# Side-chain swaps in a nanobody against TusB

The target was TusB, a subunit of a sulfurtransferase complex from Gammaproteobacteria. Nothing here was measured: all structures and outcomes were computed.

Target sequence: MTDANLYLIQASFDSTTTSLAQLNAMYAPQDSVVLMGDAVLHQHHPLCAQLDKIYVLENDAEILNGHLAKNVHPIDYAAFATLCLAHQRCISLK

Starting nanobody: QWQLVESGGGLVQAGGSLRLSCTASGFTGPILLMGWYRQTAGNEREWVAFIDSGGTTVYADSVKGRFTISRDNAKNTVYLQMNSLKPEDTAVYYCAALARVSPSSPIGRAYWGQGTPVTVSS

Computed backbone of the complex, before any changes:
């Protein structure tokens, strides 16, 4: 559907800031971003806050106890799979 | 070279059943999930069901209780058992896979089959 990249931030809690710096260097306005696992705990990081929209899986969002940043949108697994299949490239930053 | 080979489509009466198969071969990296989409003329492809490498399954609301997705890891094959078929299930059904481009690559790509037509007559 689009030539835009989908970035999957799958880093550990401790290494997510490095992955966000990599994202910032590569990110274009049409790209989509998913925070996964413990990376969701960085939702308020300035590099996340500057993005118009960030996706998180509903299961991963459970550790946030309902405290979602305004630009963070929980999605179910079907929506996540559809996002992955809609982009020609899914790039994992670990 | 990678292949996604679909089979099992055809013509069936309403209330009947079909089983679709999709066999994956020639992938250079691990397959992370496989699933089925369907498309009617003039519409976008609609998701139907997914199964991931861990066995987690998800279904569209329109097919829950009627369709079952399953996987045979030994054959690298995914099945869609379609029961209680309705005329509105008439579509071209596409197998899709998300797979890494190589065993250690951070890059995943979407792969699509050629589609298998299913017609459910009233």
């Amino acid at each position: 559907m689009t030539d835009a990249n989908l970035y999957l931030i799958q880093a550990s809690f401790d290494s997510t800031t490095t992955s966000l710096a990599q994202l910032n260097a590569m990110y274009a306005p049409q790209d989509s971003v998913v925070l996964m696992g413990d990376a969701v705990l960085h939702q308020h990081h300035p590099l996340c806050a500057q993005l118009d929209k960030i996706y998180v899986l509903e299961n991963d969002a459970e550790i946030l106890n309902g405290h979602l940043a305004k630009n963070v949108h929980p999605i179910d697994y079907a929506a996540f799979a559809t996002l992955c299949l809609a982009h020609q490239r899914c790039i994992s930053l670990k | 070279q990678w292949q996604l080979v679909e089979s099992g489509g055809g013509l069936v009466q309403a209330g009947g059943s079909l089983r679709l198969s999709c066999t994956a071969s020639g992938f250079t990296g691990p397959i992370l999930l496989m699933g089925w989409y369907r498309q009617t003329a003039g519409n976008e492809r609609e998701w139907v069901a997914f199964i991931d490498s861990g066995g987690t399954t998800v279904y569209a609301d329109s097919v829950k209780g009627r369709f079952t997705i399953s996987r045979d890891n030994a054959k690298n094959t995914v099945y869609l058992q379609m029961n209680s078929l309705k005329p509105e299930d008439t579509a071209v059904y596409y197998c899709a896979a998300l797979a890494r481009v190589s065993p250690s690559s951070p890059i995943g790509r979407a792969y699509w089959g050629q589609g298998t037509p299913v017609t459910v007559s009233s």

Numbering runs sequentially along each chain, not by an antibody scheme. The site comprised a helical face of TusB, from Y77 to L85, and a strand from R89 to S92. The nanobody covered the helix with CDR1, CDR2, part of CDR3 and its framework residues Y37 and W47, while the CDR3 backbone hydrogen-bonded to the strand. Each candidate was made from the best design so far, called the reference, and compared with it. All swaps were in the binder.

1. A110->P changed a CDR3 alanine that rested against target L85. Relative to the starting design, the swap made a better predicted binder, which became the reference. Proline kept the L85 contact and also reached target M1. Its ring probably added nonpolar packing, and may have stiffened the loop as well.

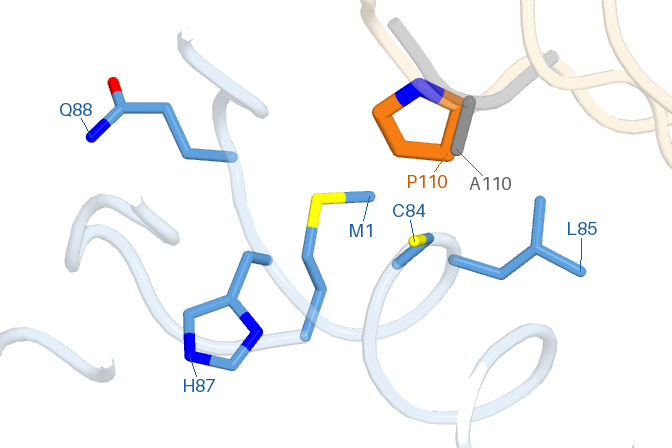
A110->P beside target M1, L85 and H87, with the old side chain gray, the new one orange and target residues blue. Dashes in these pictures mark polar contacts in a single prediction; some don't hold up in repeat predictions, and the text doesn't count them.

2. I107->V shortened a CDR3 side chain lying against target R89. Carrying it, the nanobody was predicted to bind much like the reference, and the swap was not kept. Valine still met R89, so the extra carbon of isoleucine apparently contributed little.

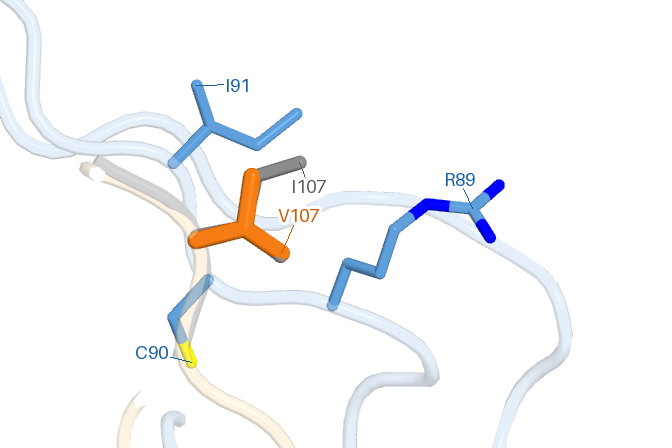
I107->V with target R89, C90 and I91.

3. R100->L + P106->D altered CDR3 near target S92, which the arginine only grazed and the proline held by packing and a backbone hydrogen bond. The candidate gained predicted affinity, and both swaps were carried forward. D106 preserved the S92 contacts and formed a salt bridge with target K94, while L100 had no lasting contact. R100 had been near that lysine in the starting model, so a better charge match was a plausible reason, though neither swap was tested alone.

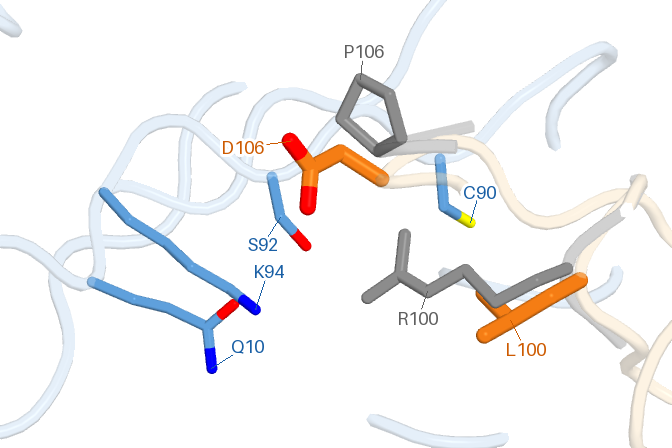
P106->D and R100->L with target Q10, C90, S92 and K94.

4. G108->S added a side chain where the CDR3 backbone hydrogen-bonded to that of target C90. Modelled in the complex, this was seemingly a stronger binder, and it became the reference. Serine kept the bond and added no contact of its own. Elsewhere, binder L33 gained target L85 and binder Y37 lost its hydrogen bond to target T82. These contacts did not explain the improvement.

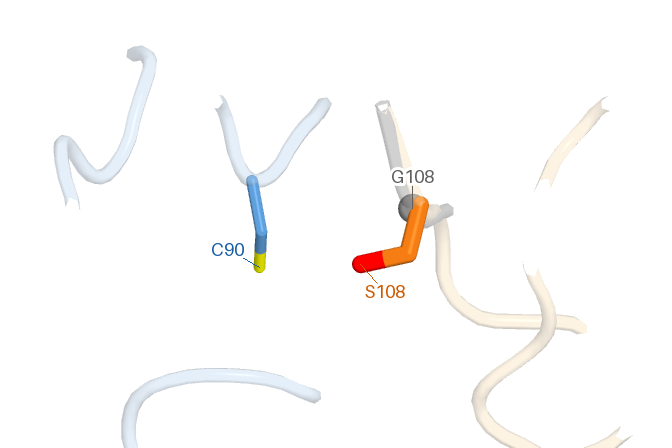
G108->S beside target C90.

5. F50->I + D52->F + S108->W touched both halves of the site. In CDR2, F50 had covered target A81 and L85, and D52 had packed against and hydrogen-bonded to target Y77; S108 held the backbone bond to target C90. The swaps gave a roughly equivalent predicted binder, so the reference stood. W108 added packing against C90, but I50 retained only A81 and F52 met Y77 without a hydrogen bond. A gain at the strand may have offset losses at the helix.

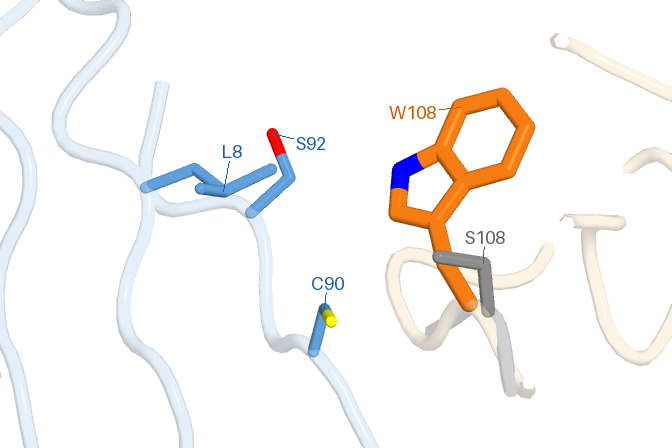
S108->W with target L8, C90 and S92.

6. P110->A put alanine back in place of a proline that now touched target M1, L85 and H87. With this reversal the nanobody was predicted to bind worse, and proline stayed. Alanine reached only L85, supporting the idea that the ring's wider contact mattered. The hydrogen bond from binder Y37 to target T82 returned but evidently did not compensate.

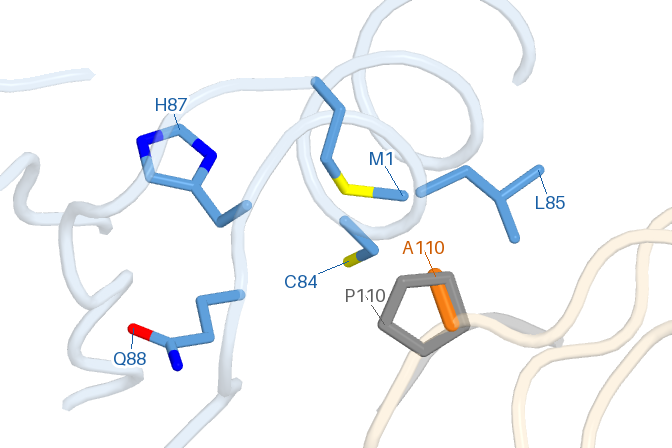
P110->A with target M1, L85 and H87.

7. D106->N removed the charge from a residue that lay against target S92 and bonded to its backbone. The candidate kept about the same predicted affinity and was not adopted. Asparagine retained those contacts and added a hydrogen bond to the S92 backbone. The salt bridge to target K94 was absent from this reference's model, suggesting that it was intermittent and that a similar neutral side chain could serve.

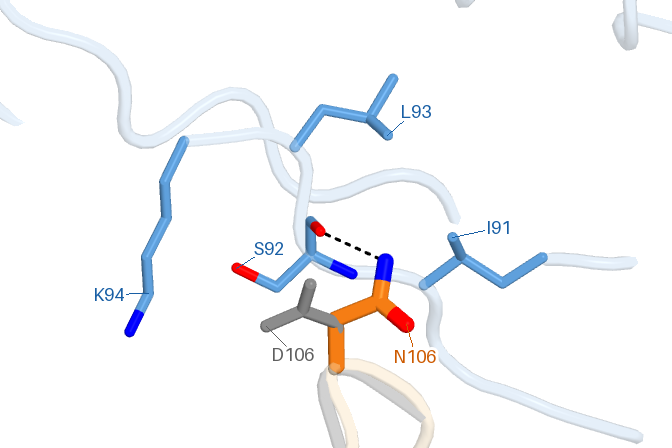
D106->N with target I91, S92, L93 and K94.

8. V101->L + I107->V + S108->F all fell in CDR3. V101 had no stable contact, I107 leaned on target R89, and S108 met target C90 through the backbone alone. In the model this was a stronger binder, and all three swaps entered the reference. F108 kept the backbone bond and set its ring against target L8, C84 and C90, bridging helix and strands. V107 touched target R89 and I91, while L101 stayed uninvolved. The ring's burial was an attractive explanation, especially as I107->V had been neutral, but its share was not isolated.

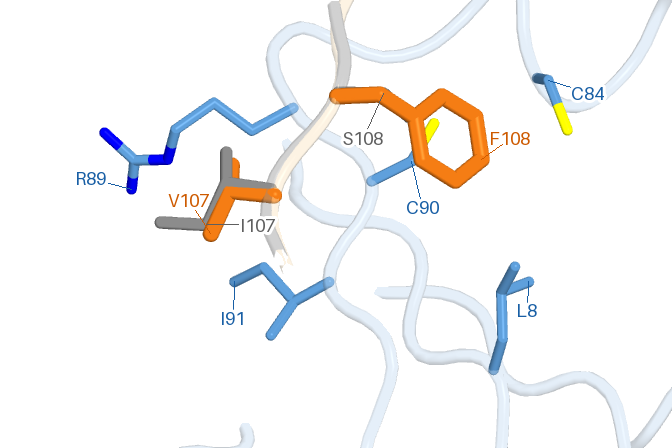
S108->F and I107->V with target L8, C84, R89, C90 and I91.

9. T56->L + V107->W enlarged a CDR2 threonine that skimmed target Y77 and the valine beside target R89 and I91. Relative to the reference, the pair made a poorer predicted binder and was dropped. Yet L56 now packed against Y77, and W107 spread over target N5, M26, R89, C90 and I91. The added contacts did not account for the loss; perhaps accommodating the bulk carried a cost.

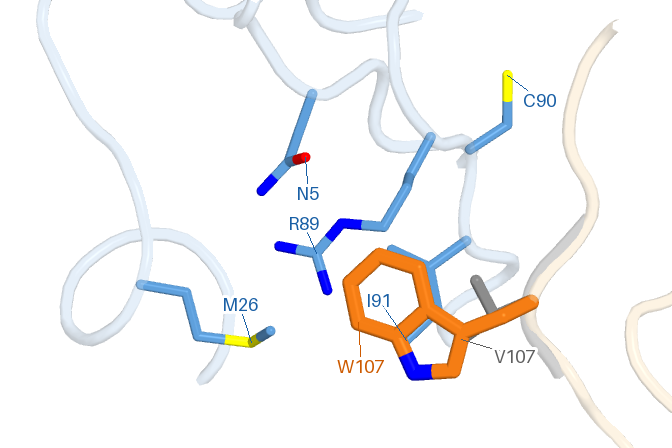
V107->W with target N5, M26, R89, C90 and I91.

10. F50->L + L98->F exchanged two side chains over the helix, where F50 covered target Y77, A78 and A81, and L98 of CDR3 covered target C84 and L85. Carrying both, the nanobody was predicted to bind far worse, and neither was kept. The complex could not be modelled reliably, so there were no new contacts to read. Leucine may have left a gap at 50, or phenylalanine may have crowded 98.

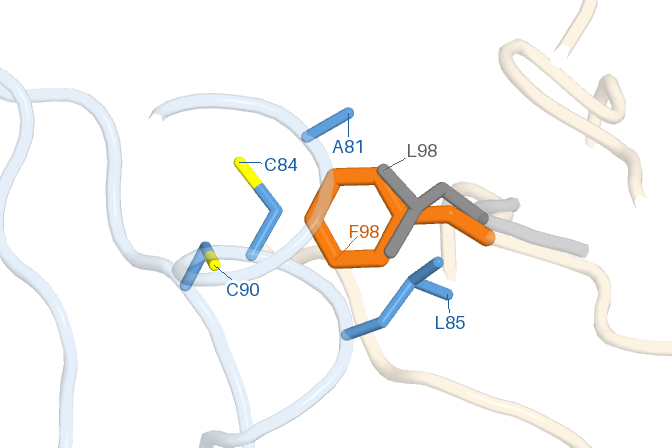
L98->F with target A81, C84, L85 and C90.

11. L33->D + D52->S + V58->A reworked the surroundings of target Y77. D52 had hydrogen-bonded to it, while L33 of CDR1 and V58 of CDR2 only brushed it and the nearby alanines. The candidate lost much of its predicted affinity and was set aside. S52 fell out of contact, although D33 took up a hydrogen bond to Y77 and A58 packed against it. The replacement bond may have been a poor substitute, or a charge at 33 may have been costly beside a largely nonpolar helical face.

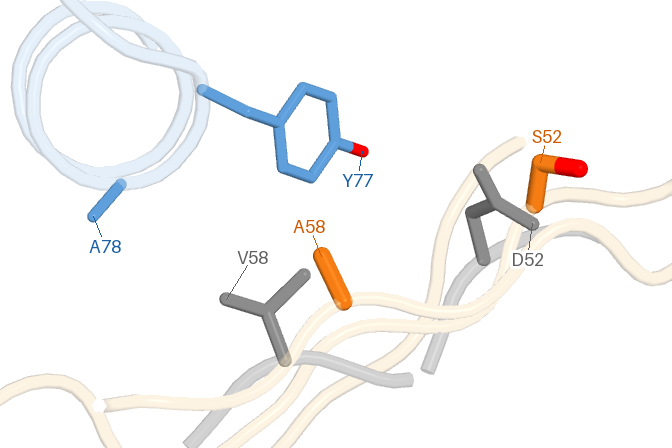
V58->A and D52->S with target Y77 and A78.

12. F108->M + P110->T replaced the aromatic ring on target L8, C84 and C90 and the proline on target M1, L85 and H87. The modelled candidate seemed a weaker binder, leaving the reference in place. M108 traded C84 for target S92. T110 still touched M1 and L85 and hydrogen-bonded to the backbone of target C84, H87 and Q88. Such bonds must repay the cost of displacing water, and they apparently did not make up for losing the two rings.

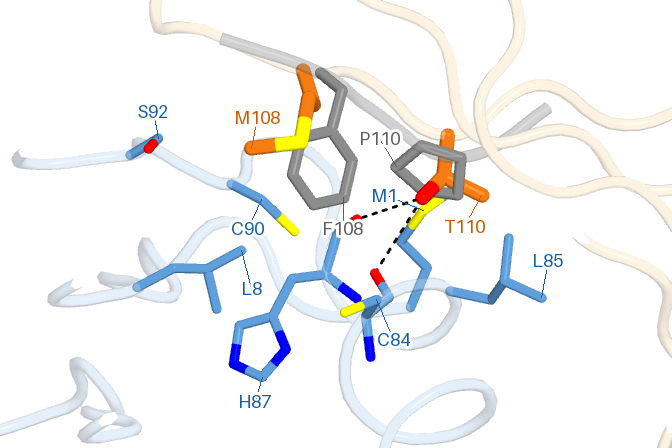
F108->M and P110->T with target M1, L8, C84, L85, H87 and C90.

13. L98->N + V107->I + F108->S put a polar residue in place of the leucine on target C84 and L85, and restored earlier residues at 107, by target R89 and I91, and 108, by target L8, C84 and C90. The result was a poorer predicted binder and was not retained. N98 made only glancing contact, I107 lost I91, and S108 kept just its backbone bond. Thinner hydrophobic cover around C84 was the likely cause.

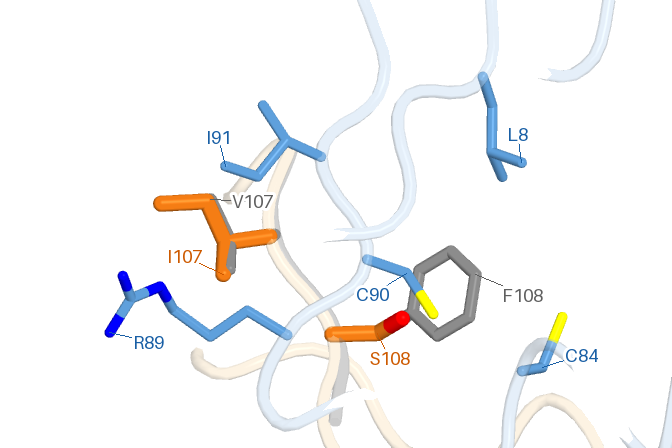
F108->S and V107->I with target L8, C84, R89, C90 and I91.

14. L33->I + A97->Y + F108->V changed two marginal residues, L33 near target Y77 and A81 and the CDR3 residue A97 near target L85, along with the ring on target L8, C84 and C90. With these swaps, predicted binding was far worse, and the reference held. No trustworthy arrangement of the complex emerged. Tyrosine may not have fitted at 97, or valine may have been too short at 108, but the effects could not be separated.

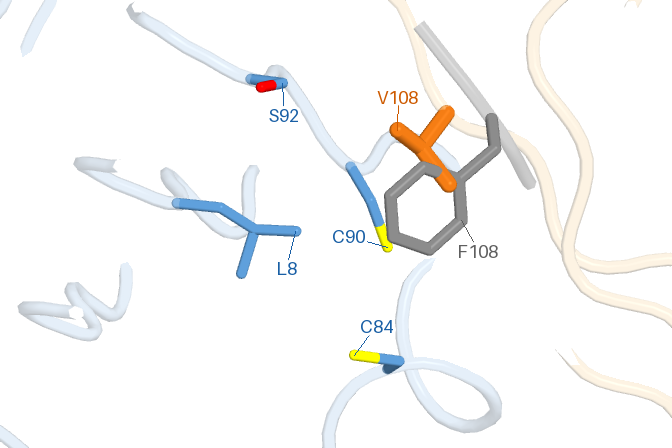
F108->V with target L8, C84, C90 and S92.

15. V58->L + P110->L put leucine at the fringe of target Y77 and A78, and in place of the proline against target M1, L85 and H87. Predicted affinity fell sharply, and the candidate was discarded. Its placement on TusB was too uncertain to interpret. Together with the alanine and threonine results, this suggested that proline's compact shape or backbone restraint mattered beyond hydrophobicity, although L58 could have contributed.

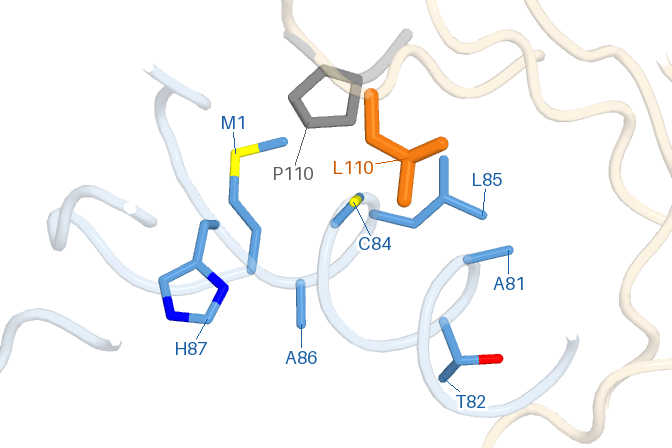
P110->L, laid onto the reference pose, with target M1, C84, L85 and H87.

16. R109->S shortened a CDR3 arginine that made only light contact with target Q88 and R89. As modelled, the candidate appeared to be a weaker binder, so arginine remained. Serine touched the same residues just as lightly, and the contacts offered no explanation.

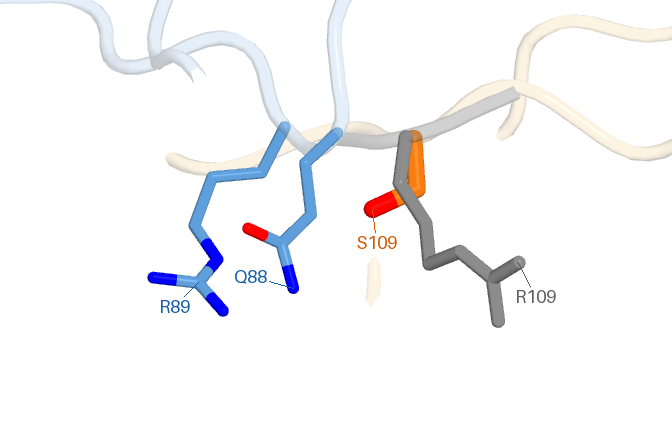
R109->S with target Q88 and R89.

17. D106->W + F108->Y replaced the aspartate, which in this reference held target S92 and a salt bridge to target K94, and added a hydroxyl to the ring on target L8, C84 and C90. The pair made a far poorer predicted binder and was rejected. Both backbone bonds survived, but W106 lost the salt bridge and the S92 packing, and Y108 lost C84. Since asparagine had been tolerated at 106, bulk there or a hydroxyl in nonpolar surroundings seemed likelier than charge loss alone.

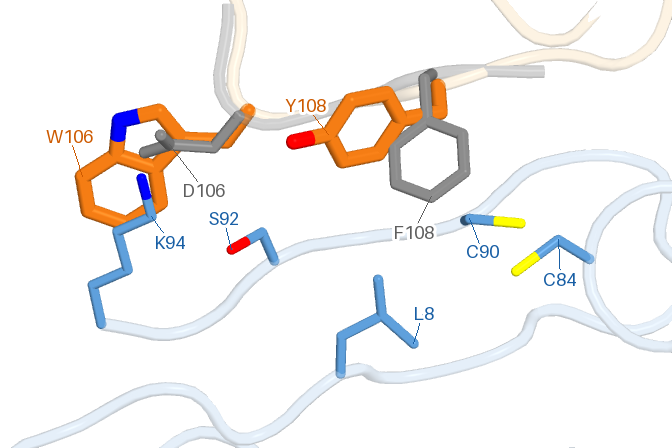
F108->Y and D106->W with target L8, C84, C90, S92 and K94.

18. F50->I + D52->M + D106->Q changed the ring over target Y77, A78 and A81, the hydrogen-bond partner of Y77, and the aspartate at target S92 and K94. Carrying these, the nanobody was expected to bind far worse, and the reference was unchanged. I50 scarcely reached the helix, M52 met Y77 without a hydrogen bond, and Q106 bonded to the S92 backbone but made no salt bridge. Weakening both ends of the site together probably explained the size of the loss.

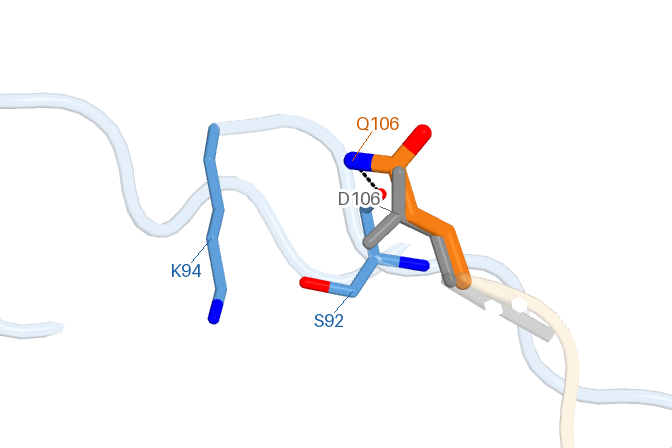
D106->Q with target S92 and K94.

The best design overall was candidate 8, predicted to bind far better than the start and with a confidently modelled interface. Its net changes, all in CDR3, were R100->L + V101->L + P106->D + I107->V + G108->F + A110->P.

Final nanobody: QWQLVESGGGLVQAGGSLRLSCTASGFTGPILLMGWYRQTAGNEREWVAFIDSGGTTVYADSVKGRFTISRDNAKNTVYLQMNSLKPEDTAVYYCAALALLSPSSDVFRPYWGQGTPVTVSS

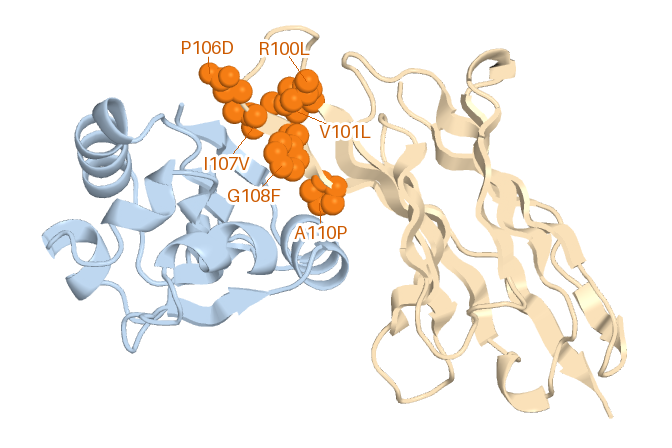
The whole final complex, with TusB pale blue, the nanobody pale orange and side chains that differ from the start as orange spheres.

Against TusB, the predictions favored a CDR3 whose backbone at 106 and 108 paired with target S92 and C90. Along that stretch they favored aspartate at 106, with asparagine tolerated, a modest branched residue at 107, phenylalanine at 108 against target L8, C84 and C90, arginine at 109, and proline at 110 against target M1, L85 and H87. The proline had the cleanest support, having been tested alone in both directions.

Over the helix, the favored binder kept Y37, W47, F50, A96 and L98 as aromatic and aliphatic cover, with D52 hydrogen-bonding to target Y77. Here the evidence came from contacts and combined swaps. With the same caution about combinations, the predictions argued against tryptophan at 106 or 107, tyrosine at 97, polar residues at 33 or 98, and giving up the phenylalanine at 50 or 108. Extra contacts alone did not ensure better predicted binding; close-fitting side chains around an intact backbone pairing seemed to matter more.